# Variants of an antibody Fv against a Jannaschia protein

The target was the regulator of ribonuclease activity B domain-containing protein from Jannaschia.

Target sequence: MTFDYAAQKAETERLWAEMSAAHDLPAEGRLDLHFFPDGADADATEFMGWLEDNGFEVEHYPADDDPEEGDDGRETIEAQTGVMPLSPATIHAEERRTTEAALRFGFRPDGWGFMGA

Starting Fv, with heavy (H:) and light (L:) chains each numbered sequentially: VH: QVQLVESGGGVVRPGRSLRLSCAASGFTVRSSEMNWVRQAPGKGLEWVAYIEQGGDTTYYRDSVKGRFTISRDDSKNTLYLQMNSLRTEDTAVYYCARAGIRYYKEPNPVRWINVWGLGTTVTVSS VL: DIVMTQSPLSLSVTPGEPASISCRSSQSLVNLNGYNLLDWYLQKPGHSPQLLIYLASNRFSGVPDRFSGSGSGTEYTLKISRVEAEDVGVYYCMQRYQDPLTFGQGTKLEIK

All structures and binding outcomes were computed, and experiments might show otherwise.

## Round 1: H:P109Y

With H:P109Y, predicted binding moved sharply downward. In the parent, the best design so far, H:Pro109 of CDR-H3 rested against target His23. The variant could not be placed reliably, so its contacts were unknown, but tyrosine may have removed a backbone constraint that shaped the loop.

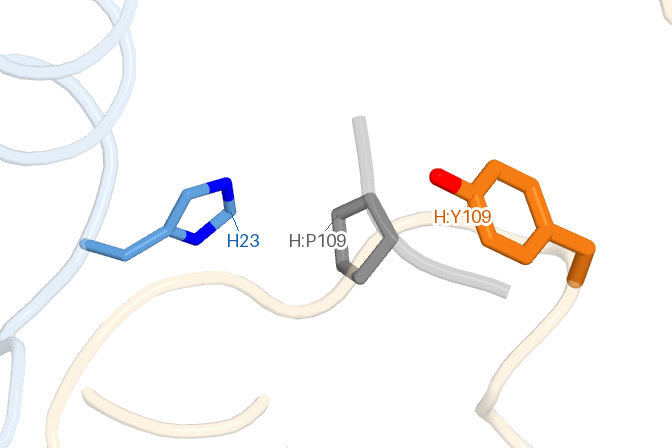
H:P109Y overlaid on the parent's pose near target His23, with the old side chain gray, the new one orange and target residues blue. Only one of the repeated predictions is pictured each time, with dashes for its possible hydrogen bonds; the description keeps to bonds found in a majority of the models.

## Round 2: H:Q53N

Predicted binding after H:Q53N improved, and the edit was kept. In CDR-H2, H:Gln53 had hydrogen-bonded to target His23, whereas asparagine, one methylene shorter, only grazed target Ala22, His23 and Asp24. H:Lys105 also lost contact with target Gly111. These losses did not explain the gain.

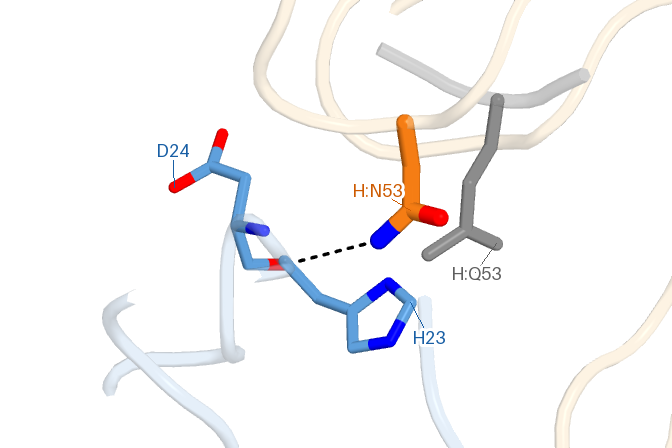
H:Q53N beside target His23 and Asp24.

## Round 3: H:R30K and H:I101L

Owing to H:R30K and H:I101L together, the modelled complex weakened greatly. H:Arg30 of CDR-H1 had brushed target Asp24, and H:Ile101 of CDR-H3 had shared a backbone hydrogen bond with target Gly116. Although the edits preserved charge and hydrophobicity, no dependable pose emerged, and their effects could not be separated.

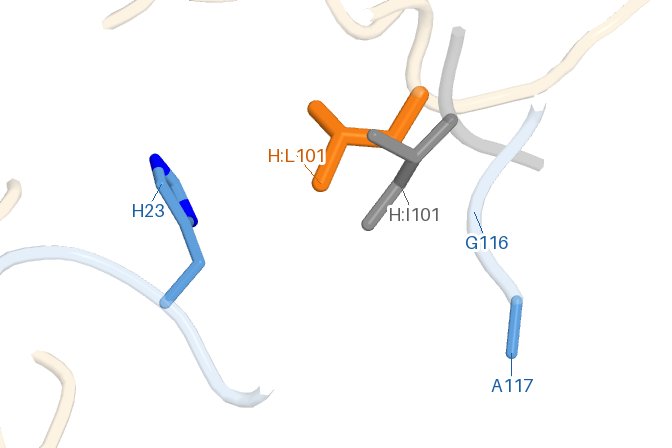
H:I101L with target His23, Gly116 and Ala117.

## Round 4: H:P109A

Against the parent, H:P109A was predicted to lose heavily on binding. Replacing the ring that lay on target His23 again left the pose uncertain. Since small and large replacements both fared badly, loss of proline's shape and rigidity was a likelier cause than crowding.

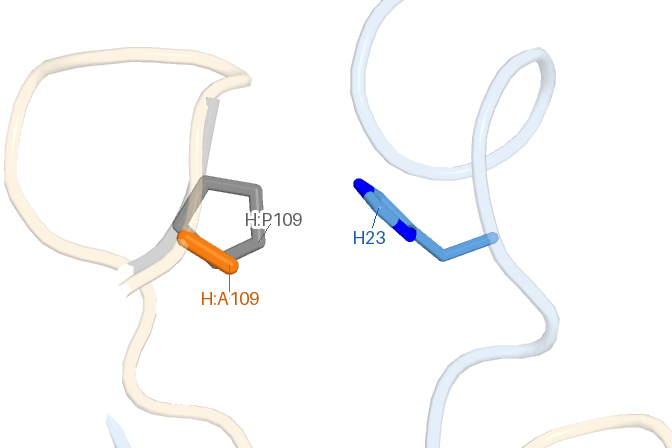
H:P109A beside target His23.

## Round 5: H:R102V

For H:R102V, the direction of predicted binding was steeply downward. H:Arg102 of CDR-H3 had formed a salt bridge with target Asp32 and lain against target Met115. The variant had no reliable placement, but short, nonpolar valine presumably could not span both sites or pair with the carboxylate.

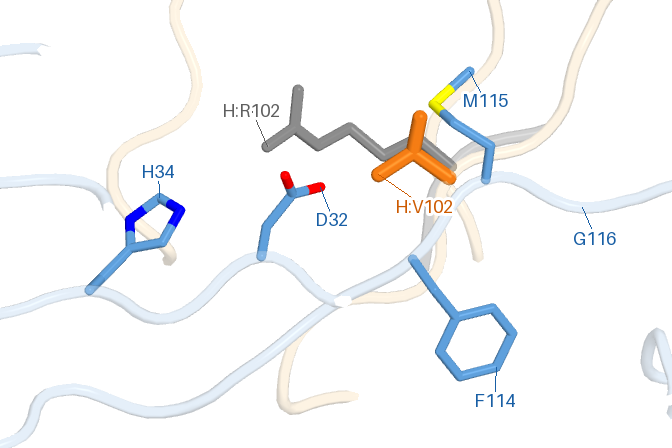
H:R102V with target Asp32, His34 and Phe114 to Gly116.

## Round 6: H:G54Y

Computed binding after H:G54Y deteriorated. H:Gly54 of CDR-H2 had scarcely reached target Asp24. Tyrosine packed against that residue, and the H:Pro107 backbone gained a hydrogen bond to target His23. The added contacts may not have repaid the loss of glycine's backbone freedom.

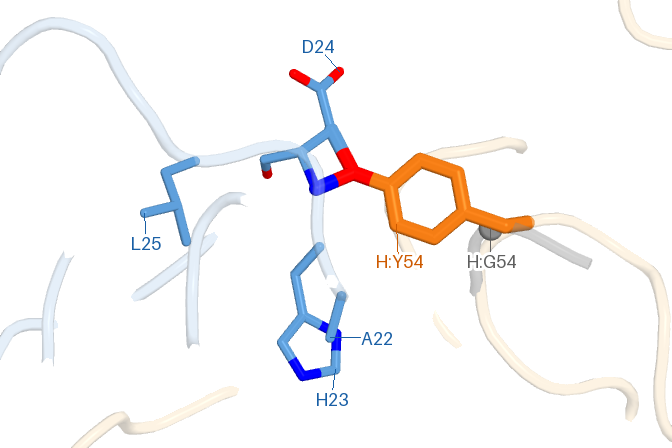
H:G54Y near target Ala22 to Leu25, with the parent overlaid on the new pose.

## Round 7: H:R102Y

Owing to H:R102Y, the modelled complex strengthened, and this variant became the parent. Tyrosine replaced the salt bridge to target Asp32 with a hydrogen bond, and extended packing from target Met115 to Asp32, Gly113 and Phe114. A broad ring with a polar tip seemed to suit this strand surface, although H:Tyr104 lost its hydrogen bond to target His34.

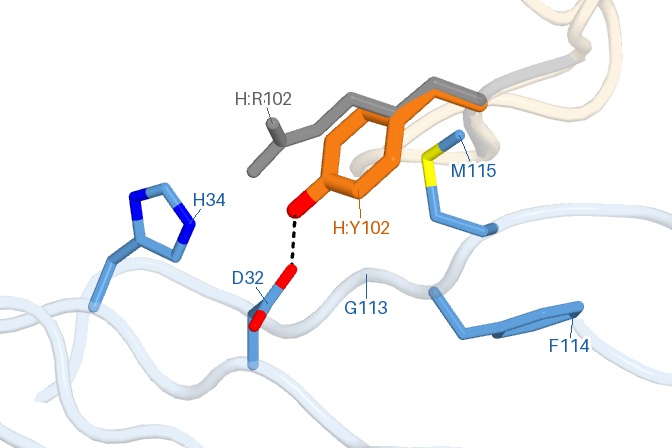
H:R102Y with target Asp32, His34 and Gly113 to Met115.

## Round 8: H:I101L

Against the parent, H:I101L alone lost by a wide margin on predicted binding. The backbone bond to target Gly116 persisted. H:Tyr104 regained its bond to target His34, while framework residue L:Ser72 lost one to the backbone of target Glu69. This exchange did not account for so large a drop.

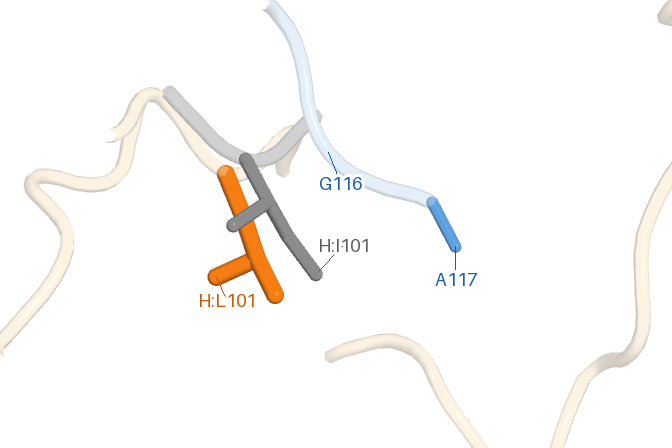
H:I101L beside target Gly116 and Ala117.

## Round 9: H:W112V

With H:W112V, predicted binding moved far downward. Both side chains at this CDR-H3 position touched target Met115, but the pose shifted. L:Tyr54 met target Met115, L:Ser57 hydrogen-bonded to target Tyr61, and L:Arg59 formed a salt bridge with target Glu57. Meanwhile H:Pro107 left target Leu15, and L:Ser72 lost its bond to target Glu69. Tryptophan's bulk may have held the Fv in its more favorable orientation.

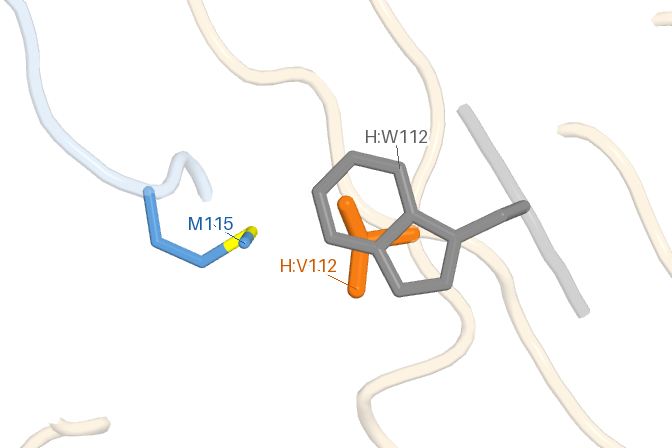
H:W112V beside target Met115.

## Round 10: H:G100Q

Predicted binding after H:G100Q improved, and the edit was carried forward. H:Gly100 of CDR-H3 had made no lasting contact, whereas glutamine lay against target Met115 and hydrogen-bonded to the backbone of target Gly116. Its methylenes and terminal amide plausibly served these two roles, outweighing a bond lost between H:Tyr104 and target Asp110.

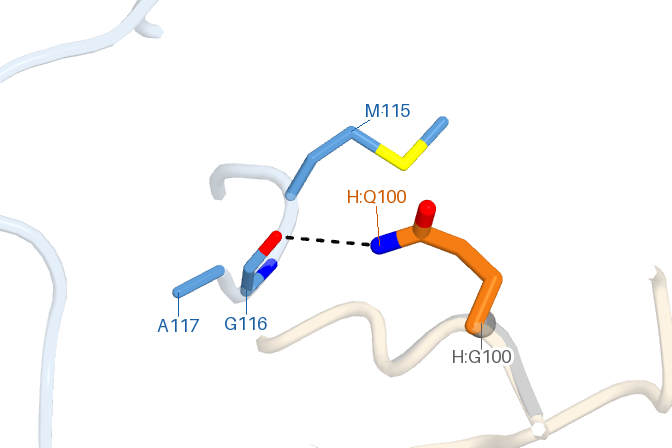
H:G100Q with target Met115, Gly116 and Ala117.

## Round 11: L:Y35W

With L:Y35W, the modelled complex stayed about as strong as before, and the parent was retained. Neither aromatic residue at this CDR-L1 position engaged the target consistently, which probably explained the indifference to ring size.

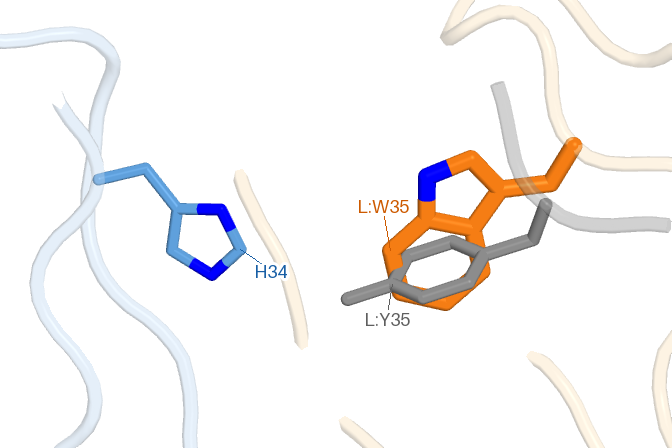
L:Y35W shown with target His34.

## Round 12: H:G54N and H:Y102F

Against the parent, H:G54N with H:Y102F was predicted to lose on binding. H:Asn54 hydrogen-bonded to the backbone of target Ala22, where glycine had only skimmed target Asp24. H:Phe102 stayed against target Phe114 and Met115 but lost its contacts with Gly113 and Asp32, including the hydrogen bond. The missing hydroxyl, the missing glycine or both could have been responsible.

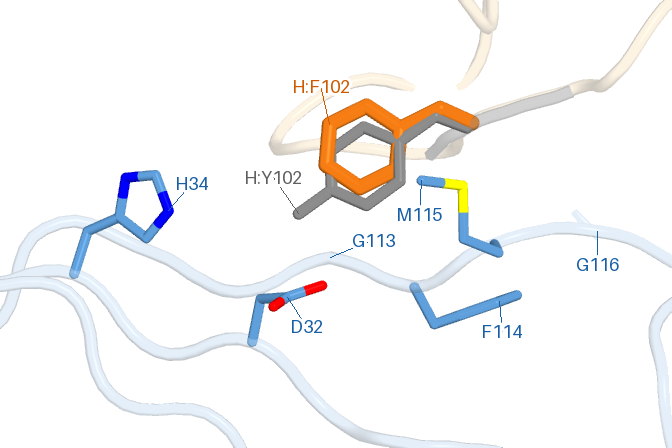
H:Y102F with target Asp32, His34 and Gly113 to Gly116.

## Round 13: H:I101P

For H:I101P, the direction of computed binding was sharply downward. Proline kept the backbone bond to target Gly116 and added packing there. The H:Pro107 backbone gained a bond to target His23, but H:Arg30 lost a salt bridge to target Asp24. The rigid ring may have strained this extended part of CDR-H3.

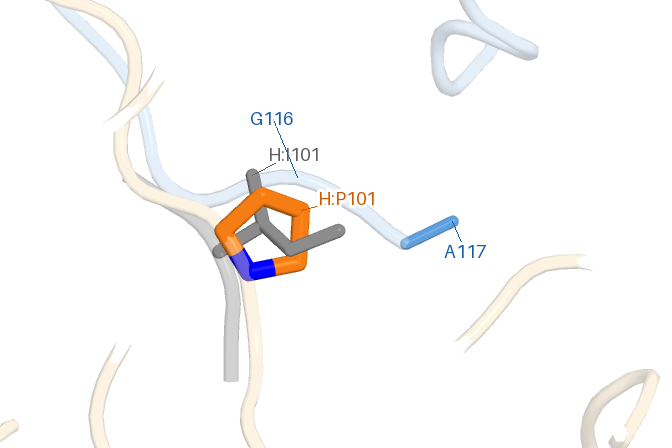
H:I101P beside target Gly116 and Ala117.

## Round 14: H:Y102M and H:Y104N

Predicted binding after H:Y102M and H:Y104N deteriorated severely. H:Met102 retained only target Met115 of its former partners. H:Tyr104 had packed against target His34 and Trp112 and hydrogen-bonded to His34 and the Asp110 backbone, whereas asparagine merely grazed target Met19, Trp112 and Gly113. A new bond from H:Lys105 to the backbone of target Asp110 apparently could not offset the lost aromatic surface, though neither edit was tested alone.

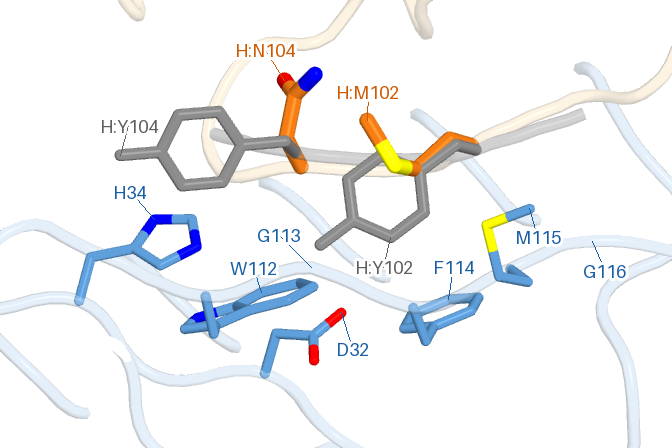
H:Y102M and H:Y104N with target Asp32, His34 and Trp112 to Gly116.

## Round 15: H:I101L and L:L32P

Owing to H:I101L and L:L32P together, the modelled complex strengthened, and both were kept. H:Leu101 preserved the backbone bond to target Gly116, and neither L:Leu32 nor L:Pro32 in CDR-L1 made a persistent contact. H:Tyr103 gained a hydrogen bond to target His23, while H:Tyr102 lost packing against target Asp32. The contacts did not explain the contrast with round 8. Because the parent had since acquired H:Gln100, the reversal could not be assigned to L:Pro32 alone.

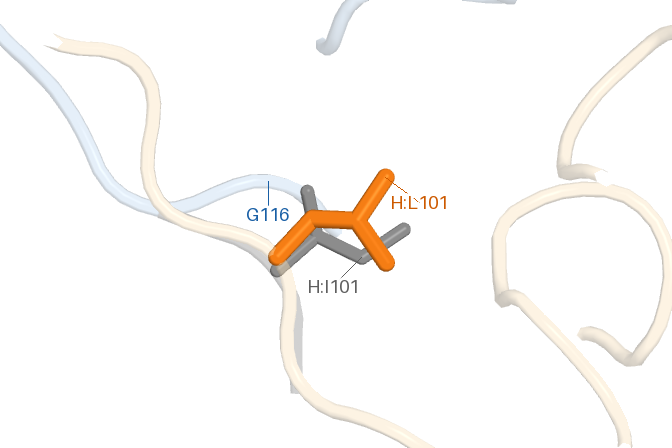
H:I101L beside target Gly116.

## Round 16: H:G54Y

Against the new parent, H:G54Y lost on predicted binding. Glycine's faint contact with target Asp24 gave way to tyrosine packing on target His23, whose bond to H:Tyr103 disappeared. As in round 6, glycine's small size or flexibility seemed worth more than added contact.

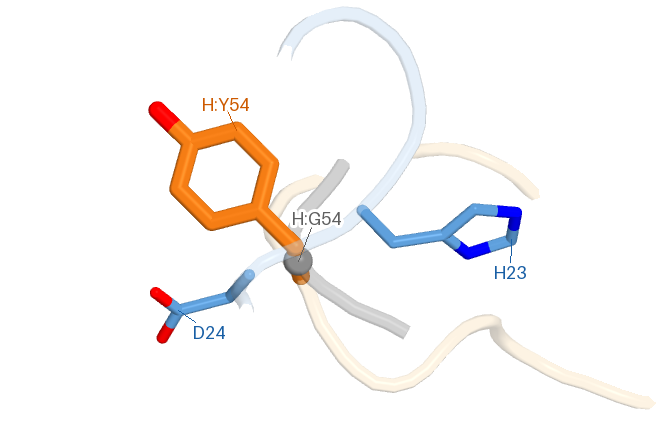
H:G54Y beside target His23 and Asp24.

## Round 17: H:Y103F

With H:Y103F, predicted binding showed no clear movement, and the parent stood. Phenylalanine kept this CDR-H3 position's packing against target Met19, Leu25, Phe114 and Gly116 and its backbone bond to Phe114, while packing replaced the hydrogen bond to target His23. Target Asp24 exchanged its salt bridge with H:Arg30 for a hydrogen bond with H:Ser31. The ring appeared to matter more than its hydroxyl.

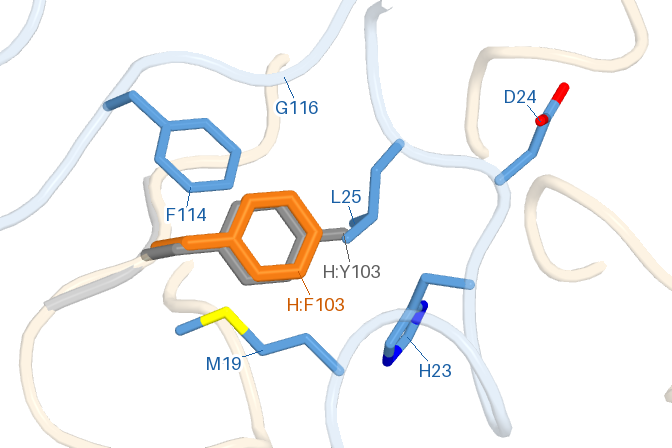
H:Y103F among target Met19, His23, Asp24, Leu25, Phe114 and Gly116.

## What the predictions favored

The best design came from round 15 and carried H:Q53N, H:G100Q, H:I101L, H:R102Y and L:L32P. Its interface was confidently modelled, and its predicted binding far exceeded that of the start.

Final sequence: VH: QVQLVESGGGVVRPGRSLRLSCAASGFTVRSSEMNWVRQAPGKGLEWVAYIENGGDTTYYRDSVKGRFTISRDDSKNTLYLQMNSLRTEDTAVYYCARAQLYYYKEPNPVRWINVWGLGTTVTVSS VL: DIVMTQSPLSLSVTPGEPASISCRSSQSLVNPNGYNLLDWYLQKPGHSPQLLIYLASNRFSGVPDRFSGSGSGTEYTLKISRVEAEDVGVYYCMQRYQDPLTFGQGTKLEIK

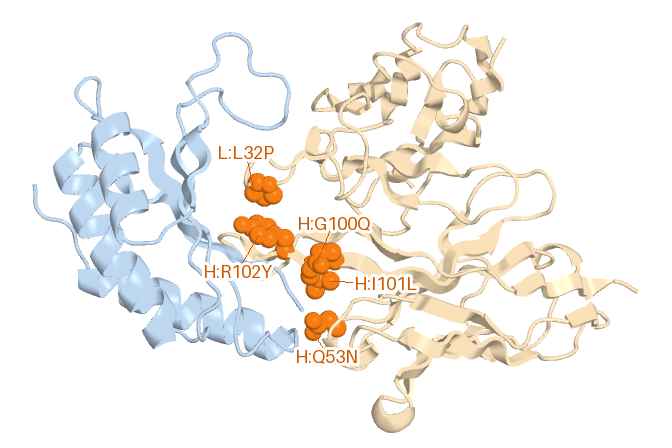
The final complex, with the target pale blue, the binder pale orange and side chains differing from the start as orange spheres.

The predictions favored a CDR-H3 whose backbone, at H:101, H:103 and H:105, paired with target Gly116, Phe114 and Trp112. Along this stretch they preferred glutamine to glycine at H:100, and at H:102 a tyrosine that covered the strand while bonding to target Asp32. H:103 accepted tyrosine or phenylalanine between the target's helix and strand. The best design also retained aromatic H:Tyr104 against target His34 and Trp112, positive H:Lys105 at target Asp110, H:Pro107 on the helix and bulky H:Trp112 on target Met115. Around target His23 and Asp24, the favored residues were H:Pro109, H:Asn53 and H:Gly54.

The changes to avoid, by these predictions, were replacing H:Pro109 or H:Gly54, placing valine at H:102 or H:112, removing the rings at H:102 and H:104 together, and introducing proline at H:101. Leucine at H:101 was favored only in the design that also held H:Gln100 and L:Pro32.